User: The target is an ArsR/SmtB family transcription factor from Streptomyces, and the binder is a nanobody. Residues are numbered sequentially along each chain.
Target sequence: MFKTLGDPVRLQLLMQLAERSGAEAAVHELADVGVSLATVSHHLKRLRCIGLIESRRDGRLIYYRLGVGVRAALMQILHQRSQVNVQ
Starting nanobody: QVQLQESGGGLVQAGGSLRLSCAASGSISSIYRTGWYRQAPGKLRELVAAINRNDRTYYADSVKGRFTISRDNAKNTVYLQMNSLKAEDTAVYYCNAFIRVGGTASLYWGQGTQVTVSS

This is the structural model for those sequences.
Amino acid sequence: MFKTLGDPVRLQLLMQLAERSGAEAAVHELADVGVSLATVSHHLKRLRCIGLIESRRDGRLIYYRLGVGVRAALMQILHQRSQVNVQ
Amino acid sequence: QVQLQESGGGLVQAGGSLRLSCAASGSISSIYRTGWYRQAPGKLRELVAAINRNDRTYYADSVKGRFTISRDNAKNTVYLQMNSLKAEDTAVYYCNAFIRVGGTASLYWGQGTQVTVSS
């Protein structure tokens, strides 16, 4: 988890999924974070591979959601990091 | 360096209103997304509202219809208008923002502002 949180785009994508209280999101529903959709999809696949998010396919769309317990852990880590990394 | 500063918290009667401000300062290239979170004693921090650069908004179910998030780009400031306040809205409110400084984007948090709703 800590290694993934060093990438700000990947971190922001996790934050957006955490905001949904267990609801799912397709790639096009996530905010523009200054990178291509292909790059966003790559980050989401990496997050799924390491177990932080889950996916399901519904037709042509893939929906993502946070894994169980990840929201609480993420909020604690982000609070700690923002206090350490404020410059 | 980037700093986020919340303001506008305080003590208010149930049914009352407050307007929180989150002002971003520093060498900012872009602000992609700003959010308001809150944390009550003994509870996990939760998202309240967020606004994207394209003005798309998100609200927690517990605040829909009562709270409104808005942005003033000229001042790099995001507001949370909180109406019809309830005791369960009592919390420390934090803003965060995903901000590009030069070639690098990162997530920044403010220090928090207390909101207390009395009956």
The first trial is N54R, in CDR2. What did N54 do, and what does the change bring?

Expert: One caution covers everything here: structures and binding effects alike are computed, and however plausible they look, none has been measured. In the starting design, the binder's N54 has no steady contact with the target. With R54, predicted affinity decreases, so N54 stays. The model doesn't settle on a trustworthy placement for the new arginine, so the contacts can't explain the drop.

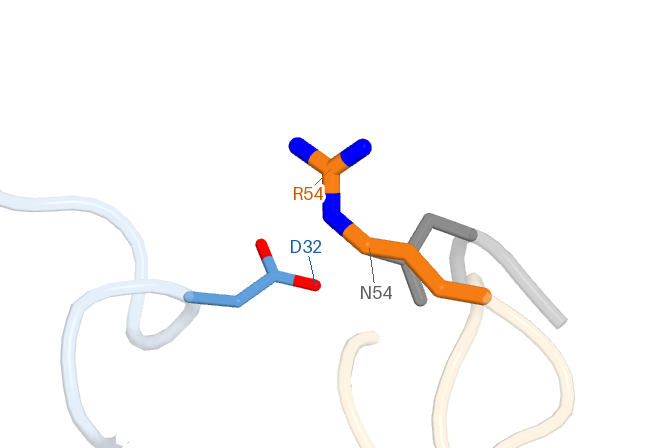
N54R in CDR2, with the old side chain in gray, the new one in orange and the target's D32 in blue. In every panel, a dashed line is a polar contact in that particular model; the text follows the consensus of the predictions, so the two can differ.

User: The next trial moves to CDR3, with S106G. What was the serine touching?

Expert: Very little: S106 only grazes the target's P8. Predicted affinity increases with the substitution, and G106 joins the running best. The glycine lies lightly against the target's P8, V86 and Q87, while the binder's W109 gains contact with the target's L78. A likely reason is size: with no side chain, the residue may let this part of the loop sit closer to the target.

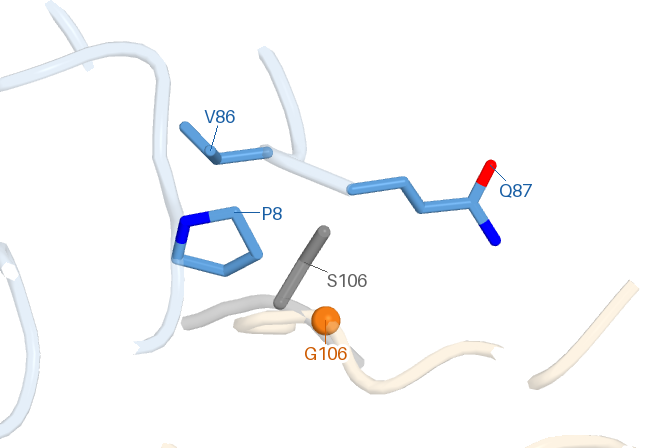
S106G in CDR3, beside the target's P8, V86 and Q87.

User: Next door is A105E. What surrounds that alanine, and how does a glutamate do there?

Expert: A105 brushes the target's P8 and Q87. Predicted affinity stays about where it was, so A105 is kept. E105 touches the same two residues just as lightly. Elsewhere the contacts reshuffle: the binder's R53 loses its salt bridge with the target's D32 and R100 its hydrogen bond to the backbone of G34, while N54 gains a hydrogen bond to D32 and L44 reaches M75. The glutamate itself finds no positively charged partner, which may be why it brings no gain.

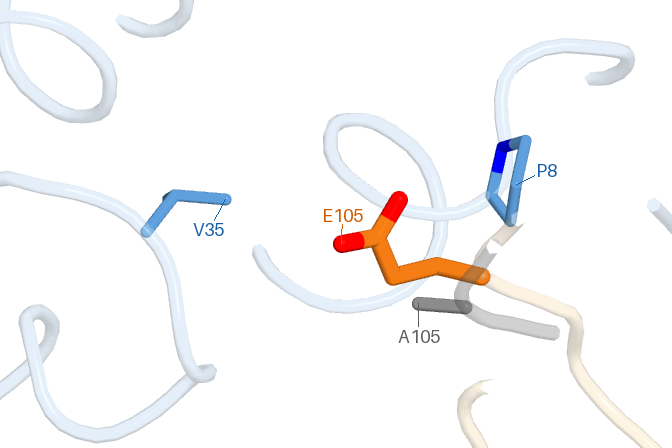
A105E in CDR3, with the target's P8 and V35.

User: Then R53Y, in CDR2. What is R53's role in the running best?

Expert: R53 forms a salt bridge with the target's D32, pairing positive with negative charge. With tyrosine there, predicted affinity decreases, and R53 stays. The model gives Y53 no reliable position, so its new contacts can't be read. The simplest inference is that tyrosine, being uncharged, can't replace the charge pairing with D32.

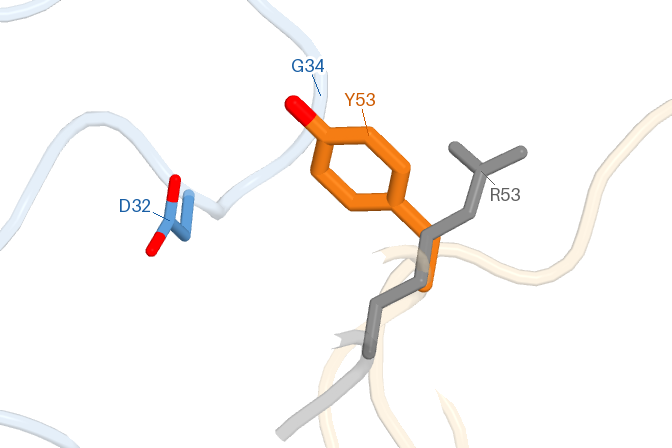
R53Y in CDR2, with the target's D32 and G34.

User: Staying in CDR2, the next trial is Y58K. Which target residues are near position 58?

Expert: Y58 lightly touches the target's E19, R20 and E29, a patch of mixed charge. The substitution leaves predicted affinity roughly unchanged, and Y58 remains in the running best. K58 lies against E19, but its positive charge also comes close to that of R20. Attraction to one and repulsion from the other may largely cancel.

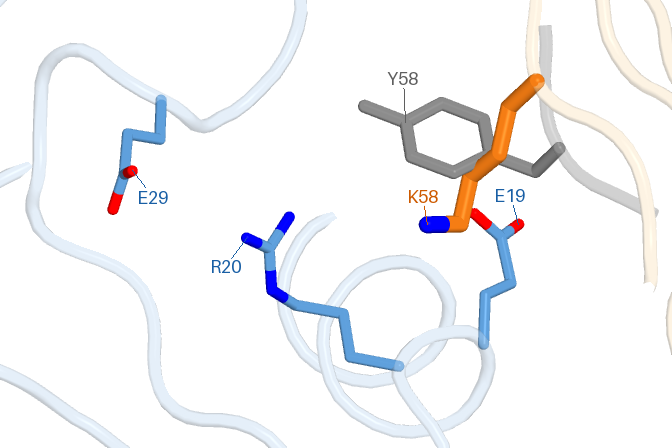
Y58K in CDR2, with the target's E19, R20 and E29.

User: Now three substitutions at once in CDR3: N96Y + I99L + T104R. What were the old residues doing?

Expert: Not much at the interface. N96 grazes the target's M15, while I99 and T104 have no steady contact. Together, the three bring an increase in predicted affinity, and all are carried forward. Y96 now rests against M15, and R104 lies along Q87 and hydrogen-bonds to its backbone. L99 still touches nothing steadily, and the binder's Y37 gains contact with M75. Larger side chains at 96 and 104 plausibly add contact, but this trial can't say which substitution matters.

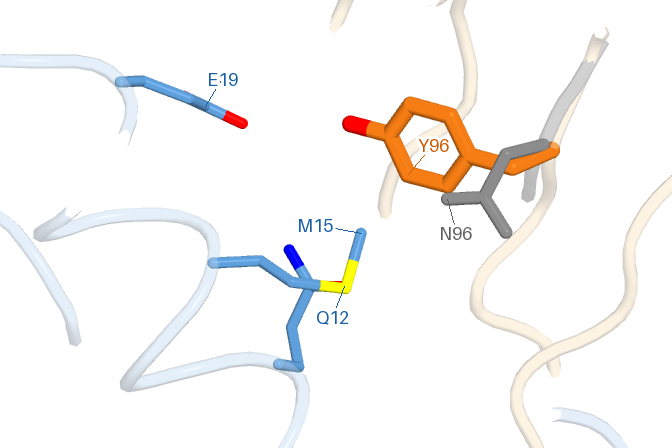
N96Y in CDR3, with the target's Q12, M15 and E19.

User: The next trial, Y96H, changes one of those three again. How does histidine compare?

Expert: Y96 sits against the target's M15 in the running best. Predicted affinity is about the same with histidine, so Y96 is retained. H96 also lies against M15. Both side chains are aromatic, which may be enough to preserve that contact.

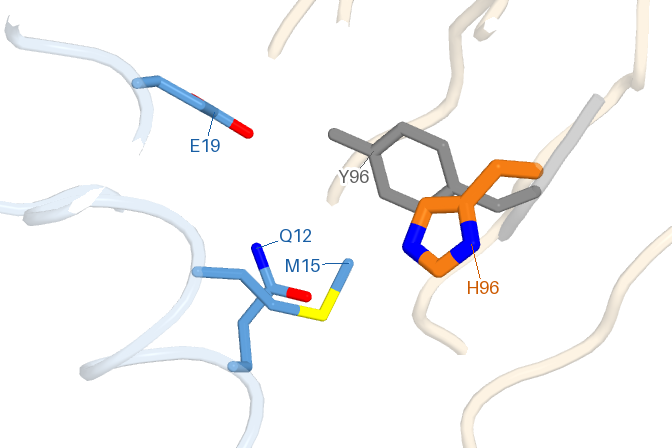
Y96H in CDR3, with the target's Q12, M15 and E19.

User: And Y96N, which puts the original asparagine back while keeping L99 and R104?

Expert: This one tests Y96's contact with the target's M15 directly. Predicted affinity again barely moves, and Y96 stays. N96 only skims M15, and the binder's Y37 loses its contact with M75. So the tyrosine isn't shown to be the source of the earlier gain, which may rest on L99, R104 or the combination.

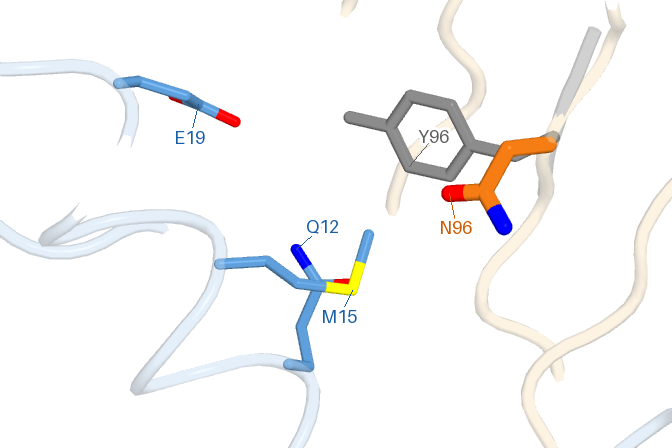
Y96N in CDR3, with the target's Q12, M15 and E19.

User: Back to position 105, this time with A105L. What does the alanine touch now?

Expert: It lightly touches the target's P8, V86 and Q87. Predicted affinity increases with leucine, and L105 enters the running best. The new side chain rests against G34, and the binder's Y37 gains contact with E19. Set beside the glutamate tried here earlier, the result suggests that this spot favors a larger, greasy side chain over a charged one.

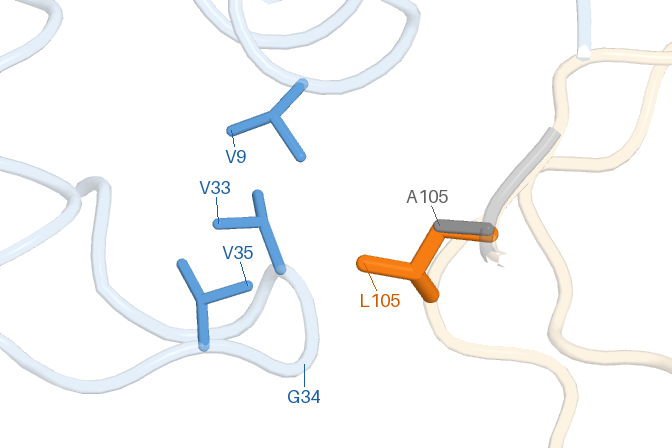
A105L in CDR3, with the target's V9, V33, G34 and V35.

User: Next is R33E, in CDR1. What does R33 hold on to?

Expert: R33 lies against the target's Q16 and makes a salt bridge with E19. Predicted affinity decreases sharply with glutamate, and R33 stays. The model offers no dependable pose for E33. Still, the charge reversal gives a likely reason: a negative side chain would face the negative E19, turning attraction into repulsion.

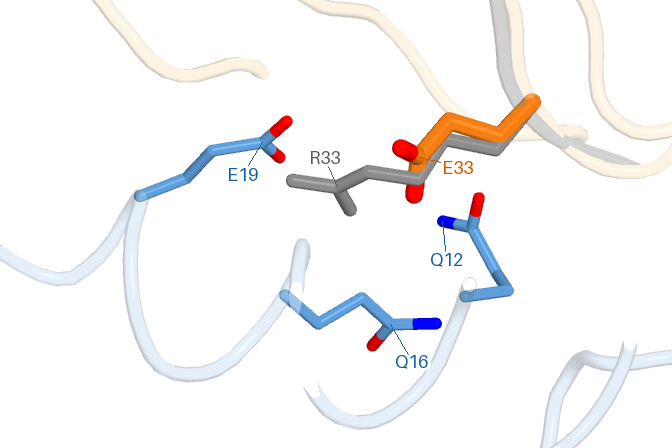
R33E in CDR1, laid onto the earlier design's pose, with the target's Q12, Q16 and E19.

User: Its neighbor is next, with Y32S. What does the tyrosine contribute?

Expert: Y32 spreads over the target's D32, V33 and G34. With serine, predicted affinity decreases, so the tyrosine is kept. S32 does make hydrogen bonds, to the side chain of Q12 and the backbone of D32, and the binder's R53 gains a backbone hydrogen bond to D32. But the binder's F98 leaves V9 and V33 for M15, and Y37 loses E19. The new polar contacts probably don't make up for the lost aromatic surface.

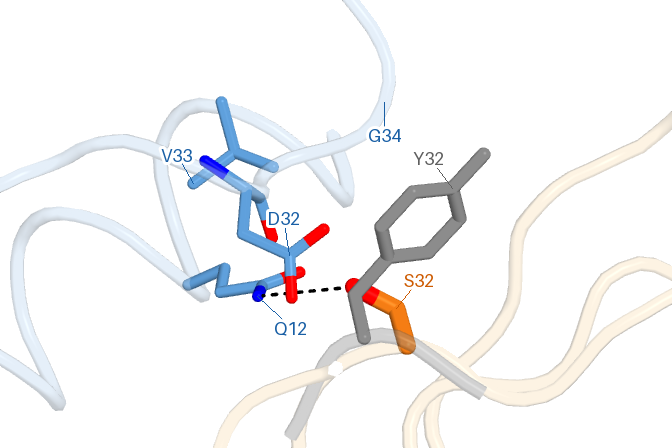
Y32S in CDR1, with the target's Q12, D32, V33 and G34.

User: Position 106 comes up again, with G106Y. What happens when the glycine gives way to a large side chain?

Expert: G106 sits lightly against the target's P8, V86 and Q87. Predicted affinity falls steeply with the substitution, and the glycine remains. Y106 merely grazes P8. Around it, the binder's F98 trades V9 and V33 for L11 and M15, L105 moves onto P8, and Y37 loses E19. The tyrosine is probably too bulky for this close spot, in line with the earlier result for glycine.

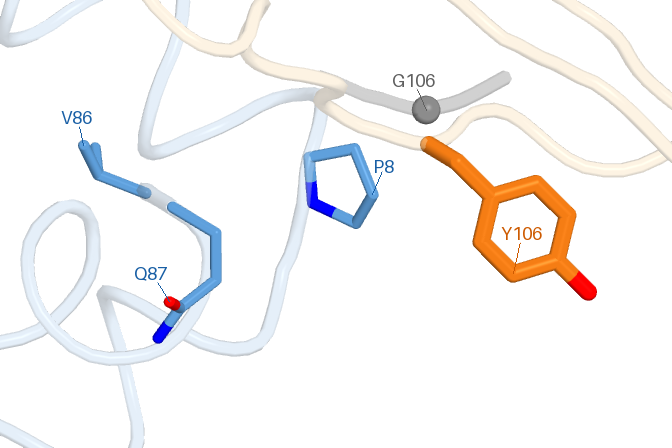
G106Y in CDR3, with the target's P8, V86 and Q87.

User: The next trial pairs two CDR3 substitutions, F98L + R104P. What do the old residues touch?

Expert: F98 lies among the target's P8, V9, Q12 and V33, while R104 now only brushes Q87. Predicted affinity decreases with the pair, and both old residues stay. L98 keeps Q12 and V33 but loses P8 and V9, and P104 has no steady contact. Leucine's smaller surface may contribute, but the two effects can't be separated.

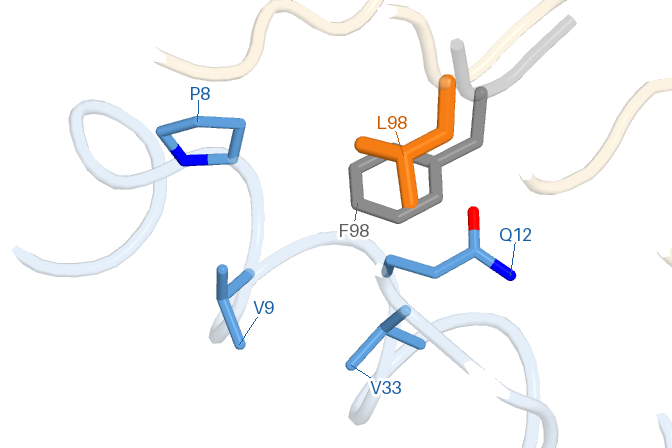
F98L in CDR3, with the target's P8, V9, Q12 and V33.

User: Then L107M, also in CDR3. What is L107 doing?

Expert: Its side chain sits against the target's L11 and M15, and its backbone hydrogen-bonds with the backbone of V86. Predicted affinity is essentially unchanged, so L107 stays. M107 keeps all of this and adds contact with Q12, though the binder's Y37 loses E19. Leucine and methionine are both hydrophobic and similar in size, which likely explains the tie.

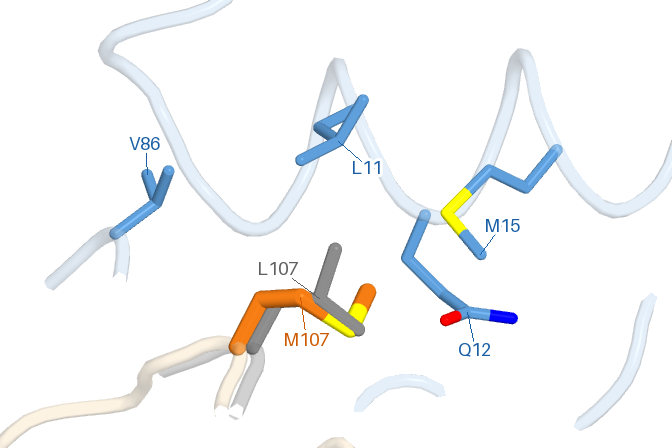
L107M in CDR3, with the target's L11, Q12, M15 and V86.

User: Next along is Y108L. What would the tyrosine be giving up?

Expert: Y108 rests against the target's N85 and hydrogen-bonds to Q87. The substitution brings a decrease in predicted affinity, and Y108 is kept. L108 has no steady contact with the target, and the neighboring L107 loses its backbone hydrogen bond with V86. Leucine can't form a side-chain hydrogen bond, so it probably suits this polar stretch poorly.

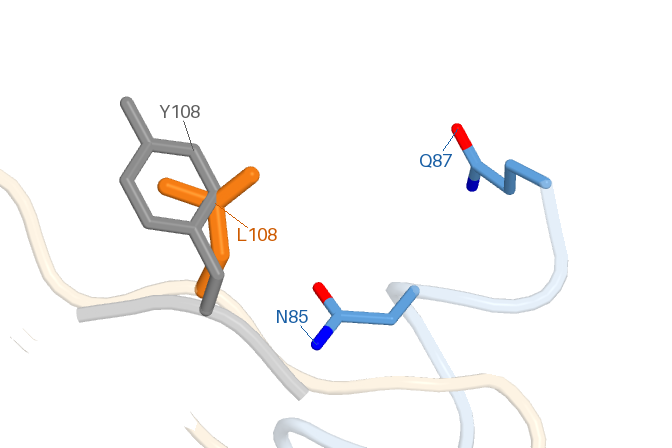
Y108L in CDR3, with the target's N85 and Q87.

User: And R100F, at the other end of CDR3?

Expert: R100 makes a hydrogen bond to the backbone of the target's G34. With phenylalanine, predicted affinity drops by a large margin, so R100 stays. No reliable pose emerges for F100. Its side chain can't make that hydrogen bond, but this may not be the whole story: the same bond was absent with E105, where the prediction held steady.

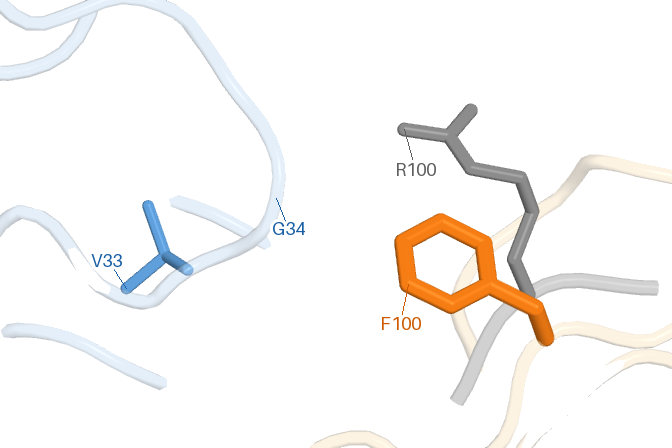
R100F in CDR3, with the target's V33 and G34.

User: The next trial joins two loops, with T34S + Y58D. What were T34 and Y58 touching?

Expert: T34, in CDR1, has no steady contact, and Y58, in CDR2, only skims the target's R20. Predicted affinity increases, and both substitutions join the running best. D58 lies against E19 and R20, while S34 still touches nothing steadily. The binder's Y96 gains E19, and L44 takes up contact with H79 as Q39 loses it. Aspartate's negative charge plausibly suits the positive R20, but the pair was never split, so the credit stays shared.

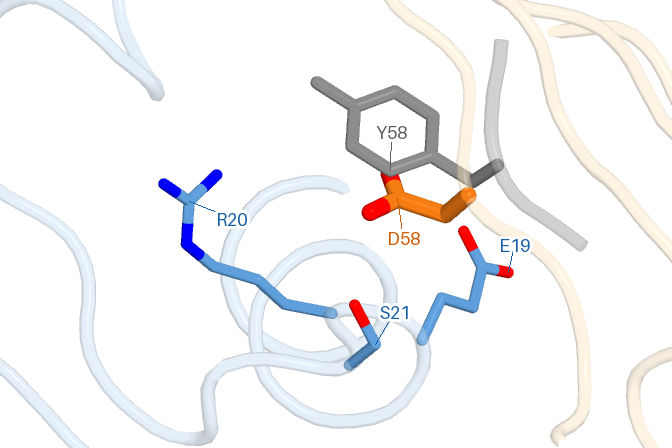
Y58D in CDR2, with the target's E19, R20 and S21.

User: What about S30R, in CDR1?

Expert: S30 has no steady contact with the target. Predicted affinity is about the same after the substitution, and S30 remains. R30 doesn't make steady contact either, which fits a position that sits away from the interface.

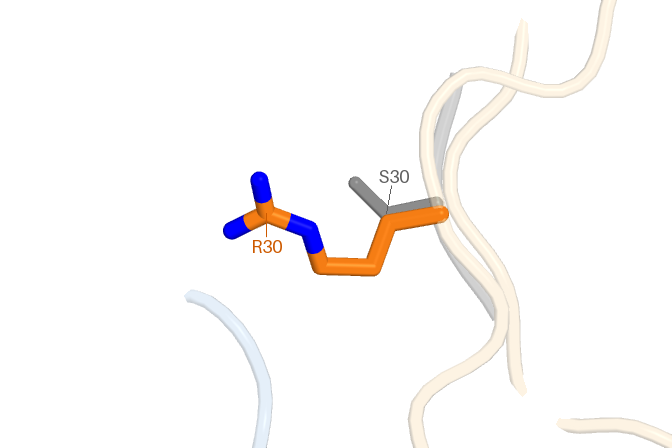
S30R in CDR1, with no target residue close enough to be drawn.

User: N54R now returns, on a running best that has changed a good deal. Does N54 touch anything here?

Expert: No, it still lacks steady contact with the target. This time predicted affinity hardly changes, and N54 is kept. R54 makes no steady contact either. The earlier decrease therefore depended on the background in some way, though the contacts don't show how.

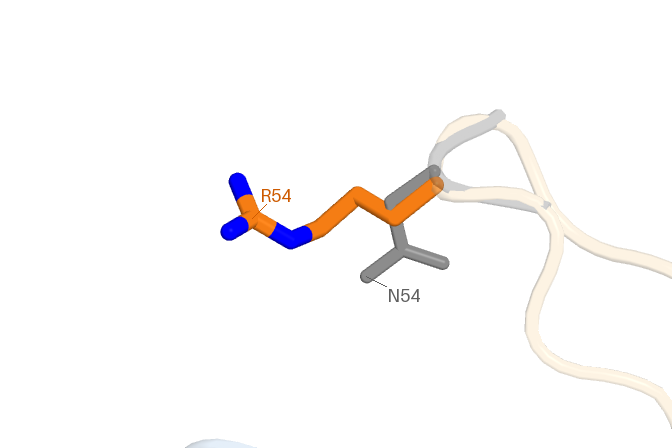
N54R in CDR2 on the later background, with no target residue close enough to be drawn.

User: So which design comes out best, and what does this target want from a binder?

Expert: The overall best is the design formed by T34S + Y58D. It also carries N96Y, I99L, T104R, A105L and S106G, and its predicted affinity is far higher than the starting design's.
Final nanobody: QVQLQESGGGLVQAGGSLRLSCAASGSISSIYRSGWYRQAPGKLRELVAAINRNDRTDYADSVKGRFTISRDNAKNTVYLQMNSLKAEDTAVYYCYAFLRVGGRLGLYWGQGTQVTVSS

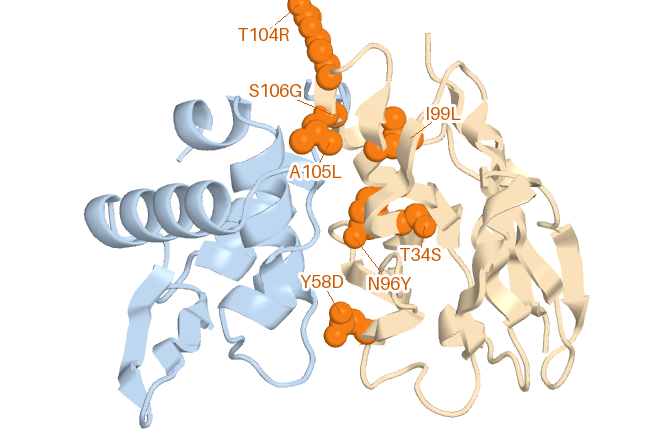
The whole final complex, with the target in pale blue, the binder in pale orange and the side chains that differ from the start as orange spheres.

The predictions favor a binder that matches charge at the rim and fills the greasy parts of the surface. Position 33 needs a positive side chain for the target's E19, and a negative one there is strongly disfavored. Position 53 likewise favors arginine, facing D32. At 58, near R20, aspartate looks better than lysine, though its gain came together with T34S.

Position 32 wants a broad aromatic side chain over D32, V33 and G34. F98 fills the space among P8, V9, Q12 and V33, and a smaller leucine looks weaker, though it was tried only alongside R104P. Position 107 needs a hydrophobic side chain against L11 and M15, and leucine or methionine will do. Position 105 gains from leucine but not from glutamate.

Position 106 should stay small, since glycine helps and tyrosine costs a great deal. Y108 should keep its hydrogen bond to Q87, and R100 is best left alone. Position 96 is tolerant: tyrosine, histidine and asparagine come out about equal. Positions 30 and 54 offer little to gain, as arginine makes no steady contact at either.